Q: What surface does the binder cover on this target, a carboxymuconolactone decarboxylase-like domain-containing protein from candidate division NC10?

Target sequence: MKERIILLAALAEAVAGGQPHRFEGLVKAAYEAGADREDLLTAVEIGRVIGEVSGPVLTEARATVQAWQWMVVHHLTHRANVEAKTRRRERWALSIPR

Starting binder, an 89-residue minibinder: MSSLRVFFLAFIRFAVLLADPEERREFLRLLKRLRERFANNPRIRRILEEVIEKIERGEDPFSEELRKKAEELAEDPEFLRAFLKEFME

Folding the sequences together gives this model.
Amino acid sequence: MKERIILLAALAEAVAGGQPHRFEGLVKAAYEAGADREDLLTAVEIGRVIGEVSGPVLTEARATVQAWQWMVVHHLTHRANVEAKTRRRERWALSIPR
Amino acid sequence: MSSLRVFFLAFIRFAVLLADPEERREFLRLLKRLRERFANNPRIRRILEEVIEKIERGEDPFSEELRKKAEELAEDPEFLRAFLKEFME
């Protein structure tokens, strides 16, 4: 229950601190915890307001949110098949054109 | 504790914006436990009471008054540590 909110607050923190290396993991985890695209974009906006963050950081955060929206559907379906094992574990954004 | 300060400020806004009714009640219970923990600190207690009331009324999460009150709480390191402890328990 609280996991979704904690992850959204953590994303806002990462945005506010200008830490783009954290965006992918937090966005993925928040989607998996049940957050939707609007929740994540709201977290980015809250991080912007708190941290007064630059445009490039915001662009990267928003792009990460959009890219992983598509990957979550495929990740959940693929997860059952990949439990056999670890291949392509580090999924990349090949299927995310933006 | 700059990271914890930011996390708390974001958390308060999400409690107003995104929590379903049960999540909002849990957040309010957490804040009310903190109010009791700081019962002997009238400044913190009064600010907490105002934040709790604003969340109960559905105050705009971007309102200047909620932001200012949340920032006042976040200036106290003892409060921030107690807030973090509630998540660990």
């Amino acid at each position: 229950m609280k996991e979704r909110i904690i992850l959204l607050a953590a994303l806002a923190e990462a945005v506010a601190g200008g830490q783009p290396h954290r965006f992918e993991g937090l966005v993925k985890a928040a989607y998996e915890a049940g957050a939707d695209r609007e929740d994540l974009l709201t977290a980015v906006e809250i991080g912007r307001v708190i941290g007064e963050v630059s445009g490039p950081v915001l662009t990267e955060a928003r792009a990460t949110v959009q890219a992983w929206q598509w990957m979550v559907v495929h990740h959940l379906t693929h997860r059952a098949n990949v439990e056999a094992k670890t291949r392509r574990r580090e999924r990349w954004a090949l299927s995310i054109p933006r | 504790m700059s990271s914890l300060r930011v996390f708390f400020l974001a958390f308060i806004r999400f409690a107003v914006l995104l929590a379903d009714p049960e999540e909002r009640r849990e957040f309010l219970r957490l804040l009310k436990r903190l109010r009791e923990r700081f019962a002997n600190n009238p400044r913190i207690r009064r600010i907490l009471e105002e934040v709790i009331e604003k969340i109960e009324r559905g105050e705009d999460p971007f309102s200047e008054e909620l932001r200012k009150k949340a920032e006042e709480l976040a200036e106290d390191p003892e409060f921030l540590r107690a807030f973090l402890k509630e998540f660990m328990e």

A: The site comprises the target's N-terminus, its first helix and a helical stretch from Asp39 to Ile50. All structures and outcomes here are computed, not measured. Each trial mutates the best binder so far, the incumbent.

Q: What does V6I do to the starting binder?

A: It is predicted to be advantageous and becomes the incumbent. The start has no reliable docking arrangement, whereas Ile6, in the binder's first helix, rests against target Glu13, Ala16 and Ile50. Its extra carbon may help seat the helix.

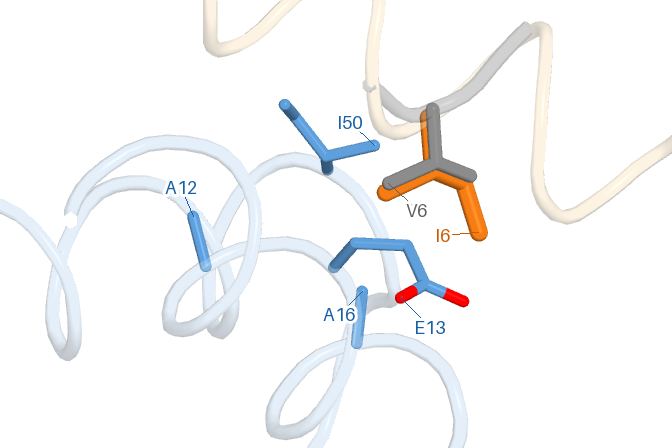
V6I beside target Ala12, Glu13, Ala16 and Ile50, with the old side chain gray, the new orange and target residues blue. In every panel, a dashed line is a polar contact in that particular model; the text counts only contacts that most of the models share.

Q: And R13T+F14V, in the same helix?

A: The pair is predicted to be highly advantageous and is carried forward. Thr13 touches target Ile46, as arginine did. Phe14 spanned target Leu8, Ala9, Thr42, Ala43 and Ile46; Val14 settles against Ile5 and Leu8. Binder Leu17, Leu18 and Glu22 gain contacts, suggesting that less bulk permits a closer fit, though neither mutation can take sole credit.

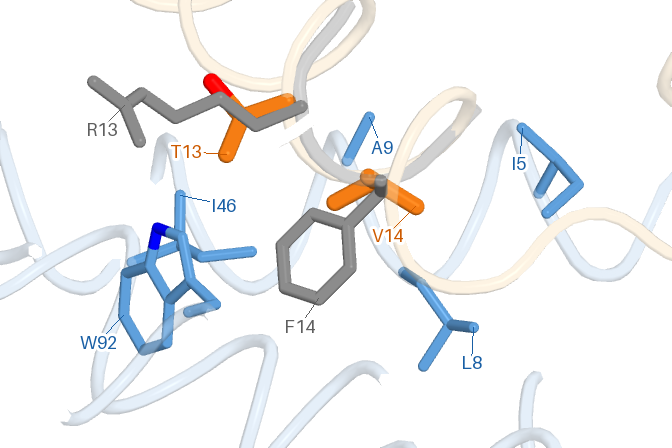
R13T+F14V near target Ile5, Leu8, Ala9 and Ile46, with the old binder overlaid on the new pose.

Q: How does A19M+D60W fare?

A: It is predicted to be damaging. Both are loop positions. Ala19 grazes target Arg4 and Ile5, while Met19 lies against Met1 and Ile5, and binder Leu18 loses target Asp39. Position 60 makes no lasting target contact either way. The blame cannot be divided.

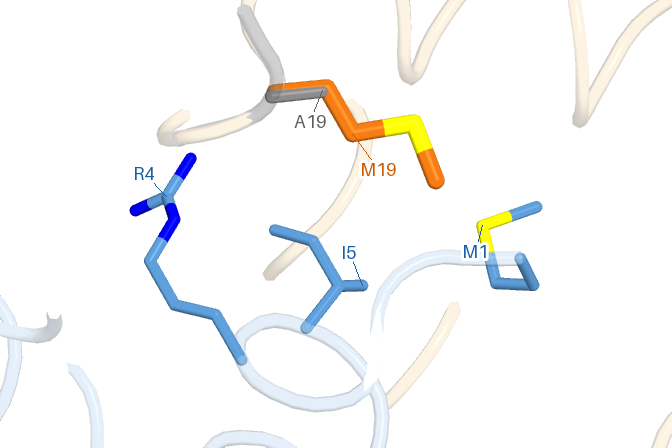
A19M with target Met1, Arg4 and Ile5.

Q: What about V14Y?

A: Severe damage is predicted. Valine's fit against target Ile5 and Leu8 gives way to a complex with no dependable pose. A large ring with a polar hydroxyl probably suits this tight, nonpolar spot poorly.

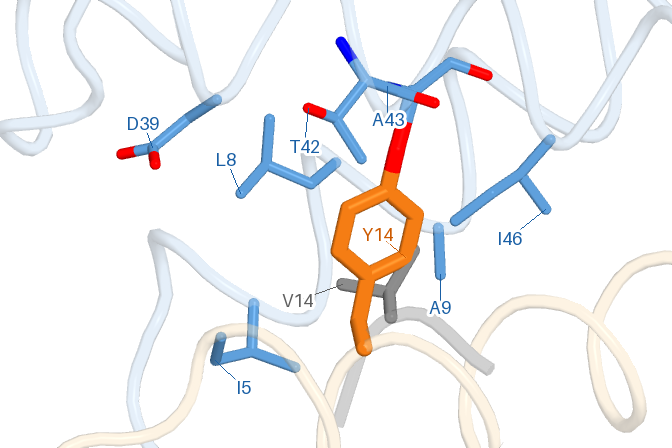
V14Y amid target Ile5, Leu8, Ala9, Thr42 and Ile46.

Q: What comes of L9I?

A: It is predicted to be tolerated, leaving the incumbent in place. This first-helix leucine only brushes target Ile50; its isomer makes firmer contact, without apparent benefit.

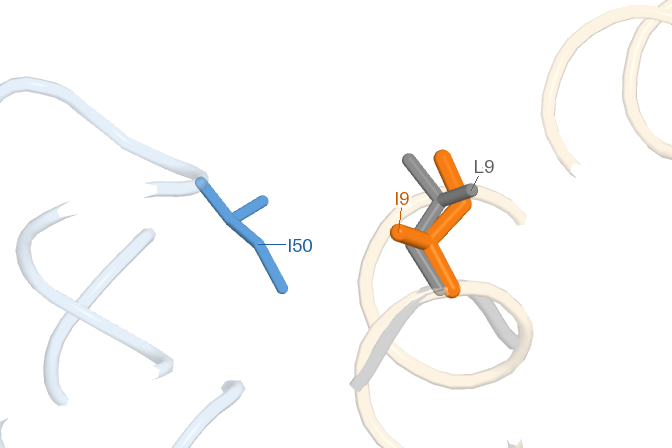
L9I beside target Ile50.

Q: And E23Y, in the second helix?

A: This is predicted to be strongly damaging. Binder Glu23 touches target Lys2 and Ile5 and forms a salt bridge with Arg4. Tyrosine keeps the first two and adds Met1, but cannot pair charges. Binder Glu22 and Glu26 also lose contacts. The missing negative charge is a likely cause.

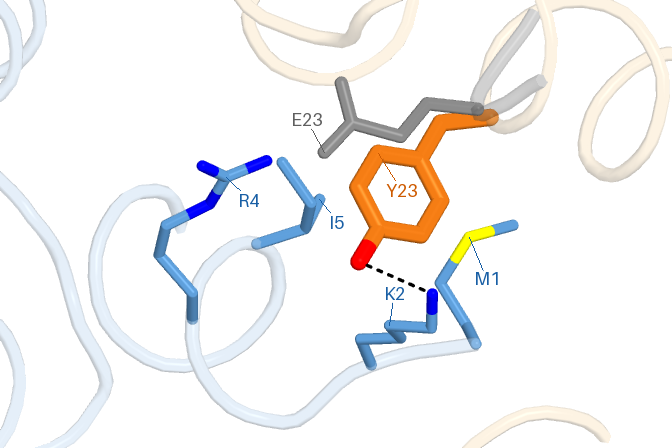
E23Y near target Met1, Lys2, Arg4 and Ile5, with the old binder overlaid on the new pose.

Q: What happens with E49S+A70L?

A: It is predicted to be advantageous, giving a new incumbent. These positions, in the binder's third and fourth helices, have no persistent target contact before or after. Binder Phe62 now meets target Val49, so the effect may be indirect, but the contacts leave it largely unexplained.

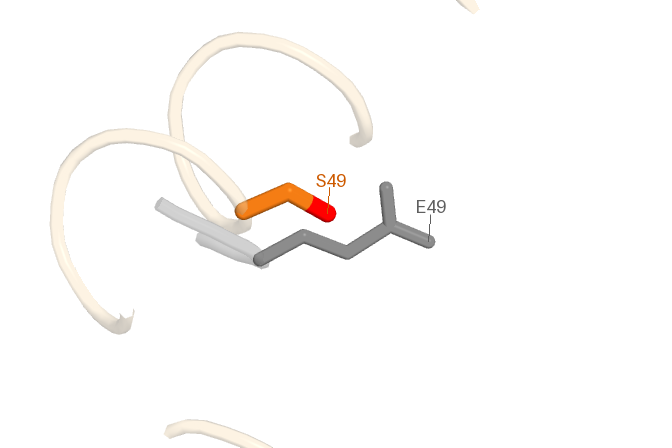
E49S, with no target residue near enough to draw.

Q: Back in the first helix, what of F11V?

A: The mutation is predicted to be damaging. Binder Phe11 covers target Met1, Ile5 and Ala9, while valine reaches only Ala9. It seems too short for this nonpolar patch, despite new contacts from binder Phe87 and Met88.

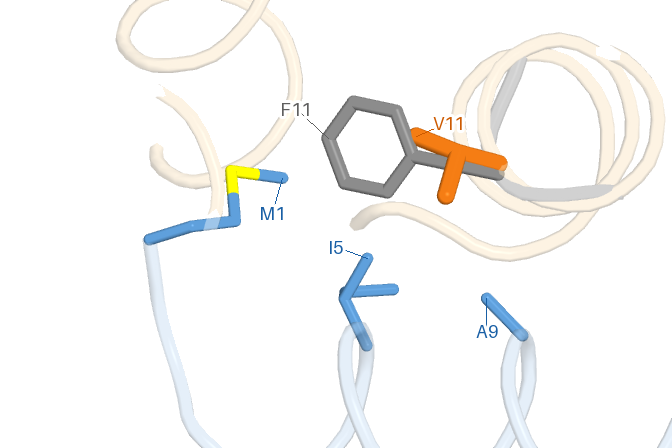
F11V with target Met1, Ile5 and Ala9.

Q: How about F7M+E22S?

A: These are predicted to be tolerated but are not retained. In the first helix, Met7 preserves phenylalanine's contacts with target Ala9, Ala10 and Glu13, so a flexible hydrophobic chain apparently serves. In the second, Ser22 only skims target Lys2, which glutamate lay against.

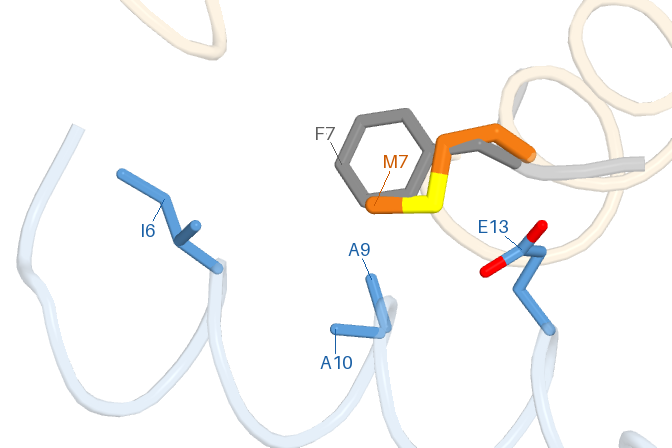
F7M near target Ile6, Ala9, Ala10 and Glu13.

Q: What does F27Y+F87Y bring?

A: It is predicted to be damaging. In the second helix, position 27 goes from grazing target Met1 to touching Lys2 and Ile5, contacts that binder Glu23 loses. Binder Phe11 also loses Met1. Position 87, in the fifth helix, stays on target Ile6. Tyr27 may displace its neighbors, though either added hydroxyl could be responsible.

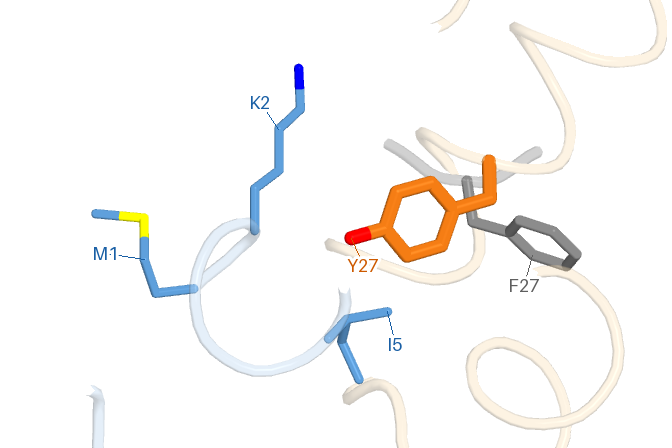
F27Y with target Met1, Lys2 and Ile5.

Q: And F11M+T13M?

A: Damage is predicted. Binder Met11 holds target Ile5 and Ala9 but loses Met1, while Met13 adds target Ile50 to threonine's Ile46 contact. The loss echoes F11V and suggests the ring matters, although Met13 may contribute.

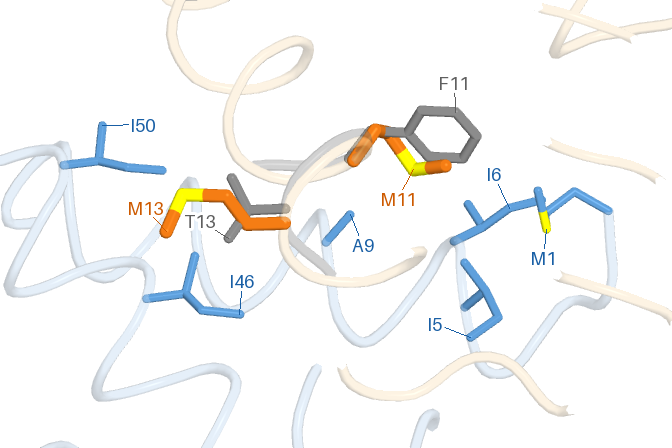
F11M+T13M near target Met1, Ile5, Ala9, Ile46 and Ile50.

Q: Where does D20E+F87L land?

A: It is predicted to be tolerated, and the incumbent stays. In the binder's loop, Asp20 forms a salt bridge with target Lys2; the longer glutamate merely brushes Arg4. Leu87 keeps phenylalanine's contact with target Ile6 and adds Met1. Either both changes matter little or they cancel.

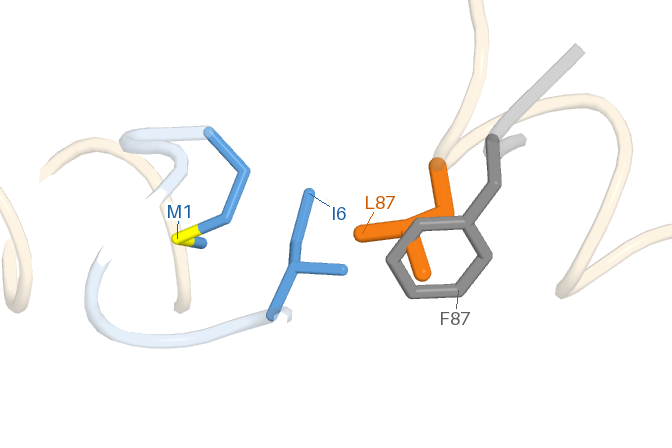
F87L beside target Met1 and Ile6.

Q: What about V14T+A15V?

A: This first-helix pair is predicted to be damaging. The incumbent's Val14 now touches target Ile5, Leu8, Ala9 and Ile46; threonine keeps only Leu8 and Ala9. Position 15 stays marginal, skimming target Met1 as well as Ile5. Replacing a methyl with a hydroxyl among hydrophobic neighbors is a plausible, though not isolated, cause.

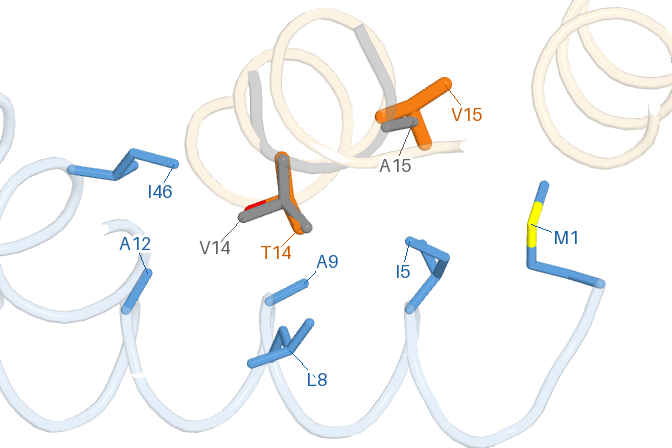
V14T+A15V near target Met1, Ile5, Leu8, Ala9 and Ile46.

Q: How does A10F+E26S turn out?

A: It is predicted to be very damaging. Ala10, in the binder's first helix, sits on target Ala9. Phenylalanine instead touches Ala12, Glu13, Ala16, Ile46, Gly47 and Ile50, while binder Phe7, Leu9 and Phe11 each lose a contact. The ring may wedge the helices apart. In the second helix, Ser26 also gives up glutamate's contact with target Met1.

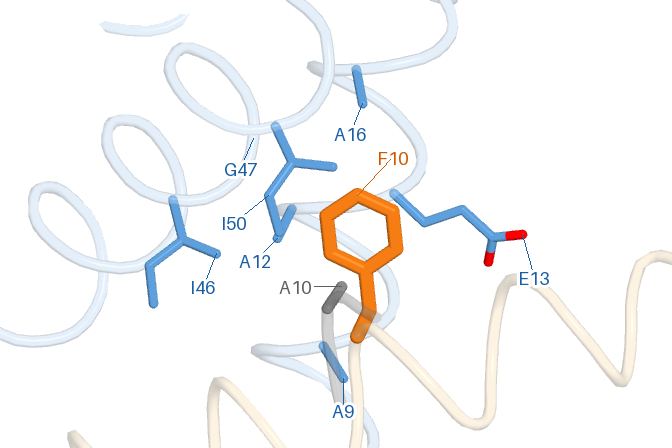
A10F among target Ala9, Ala12, Glu13, Ala16, Ile46, Gly47 and Ile50.

Q: And A10Y+L18F?

A: Heavy damage is predicted, with no trustworthy pose. In the incumbent, Ala10 meets target Ala9, and Leu18, ending the first helix, lies on target Asp39 and Thr42 and makes a backbone hydrogen bond to Arg4. Crowding at position 10 would fit both aromatic variants, but neither is tested alone.

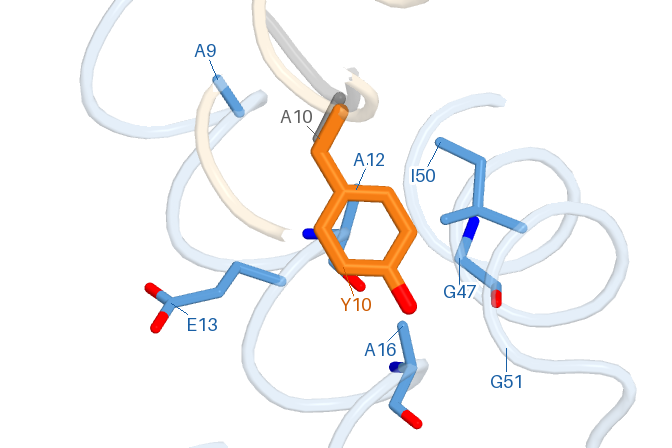
A10Y overlaid on the earlier design's pose, near target Ala9, Ala12, Glu13, Ala16 and Ile50.

Q: What does F7W+E23Q do?

A: It is predicted to be damaging. Binder Trp7 keeps target Glu13 but loses Ala9 and Ala10. Gln23 touches target Met1 and Lys2, losing Ile5 and the Arg4 salt bridge. Glutamine resembles glutamate without the charge, so this agrees with E23Y, although tryptophan's bulk could also hurt.

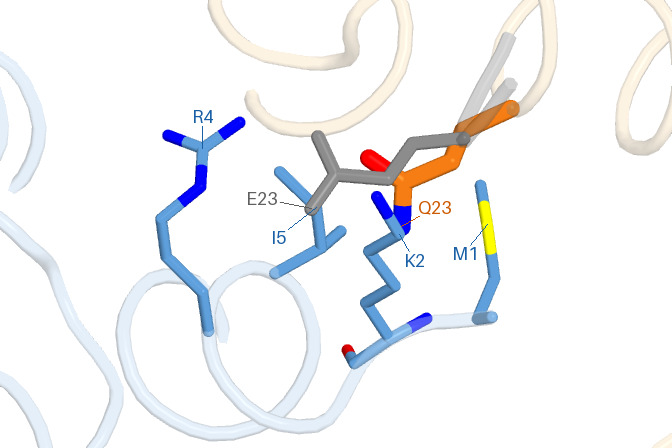
E23Q with target Met1, Lys2, Arg4 and Ile5.

Q: What of A19K?

A: It is predicted to be severely damaging. Alanine's light touch on target Arg4 and Ile5 disappears, binder Leu18 loses its hydrogen bond, and Val14 loses target Ile5 and Ala9. Lysine's positive charge may be repelled by target Lys2 and Arg4.

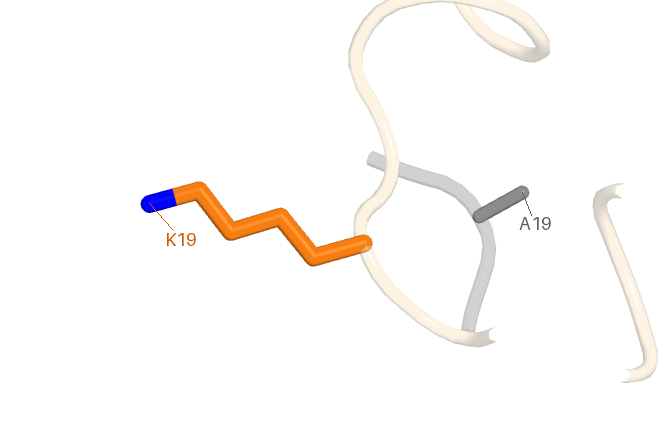
A19K with the old binder overlaid on the new pose and no target residue near enough to draw.

Q: And T13V+A19L?

A: The combination is predicted to be tolerated and is not adopted. Binder Val13 touches target Ile46 as threonine does, and Leu19 reaches target Met1 and Ile5. Binder Leu18 again loses its hydrogen bond, while Arg67 gains one to target Ile50's backbone. Lysine's problem therefore looks more like charge than size.

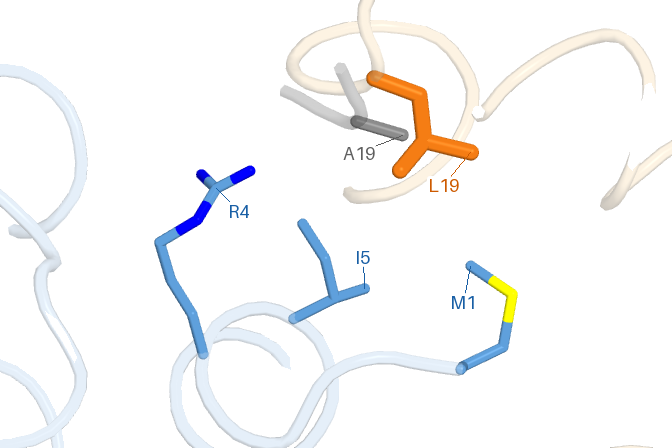
A19L beside target Met1, Arg4 and Ile5.

Q: Which design is best overall?

A: The one carrying V6I+R13T+F14V+E49S+A70L, which is predicted to be far better than the start and has a confidently modelled interface.

Final sequence: MSSLRIFFLAFITVAVLLADPEERREFLRLLKRLRERFANNPRIRRILSEVIEKIERGEDPFSEELRKKLEELAEDPEFLRAFLKEFME

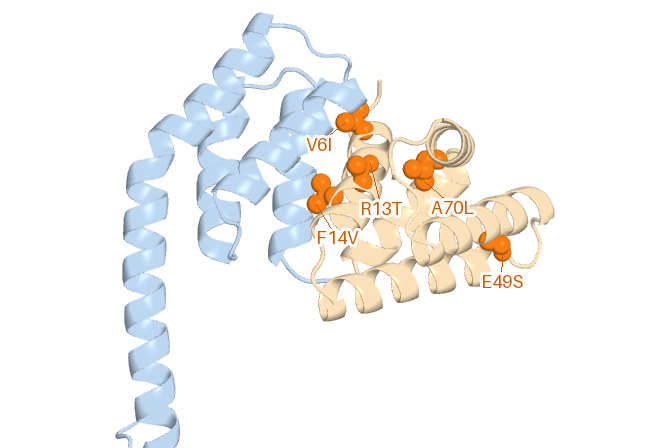
The final complex, with the target pale blue, the binder pale orange and side chains changed from the start as orange spheres.

Q: So what does this target want from a binder?

A: The predictions favor a closely fitted, largely hydrophobic first helix. Binder Ala10 and Val14 supply small nonpolar side chains, while Phe11 spreads a ring over target Met1, Ile5 and Ala9. Binder Ile6 and Phe7 cover the area around target Glu13, with methionine acceptable at 7. Threonine or valine at 13 joins Leu17 on target Ile46, and Leu18 covers target Asp39 and Thr42.

At the target's basic N-terminus, the predictions favor acidic partners, above all binder Glu23 opposite Arg4; Asp20 and Glu22 look more replaceable. They argue against aromatic rings at binder positions 10 and 14, polarity at 14, smaller side chains at 11, lysine at 19 and loss of the charge at 23.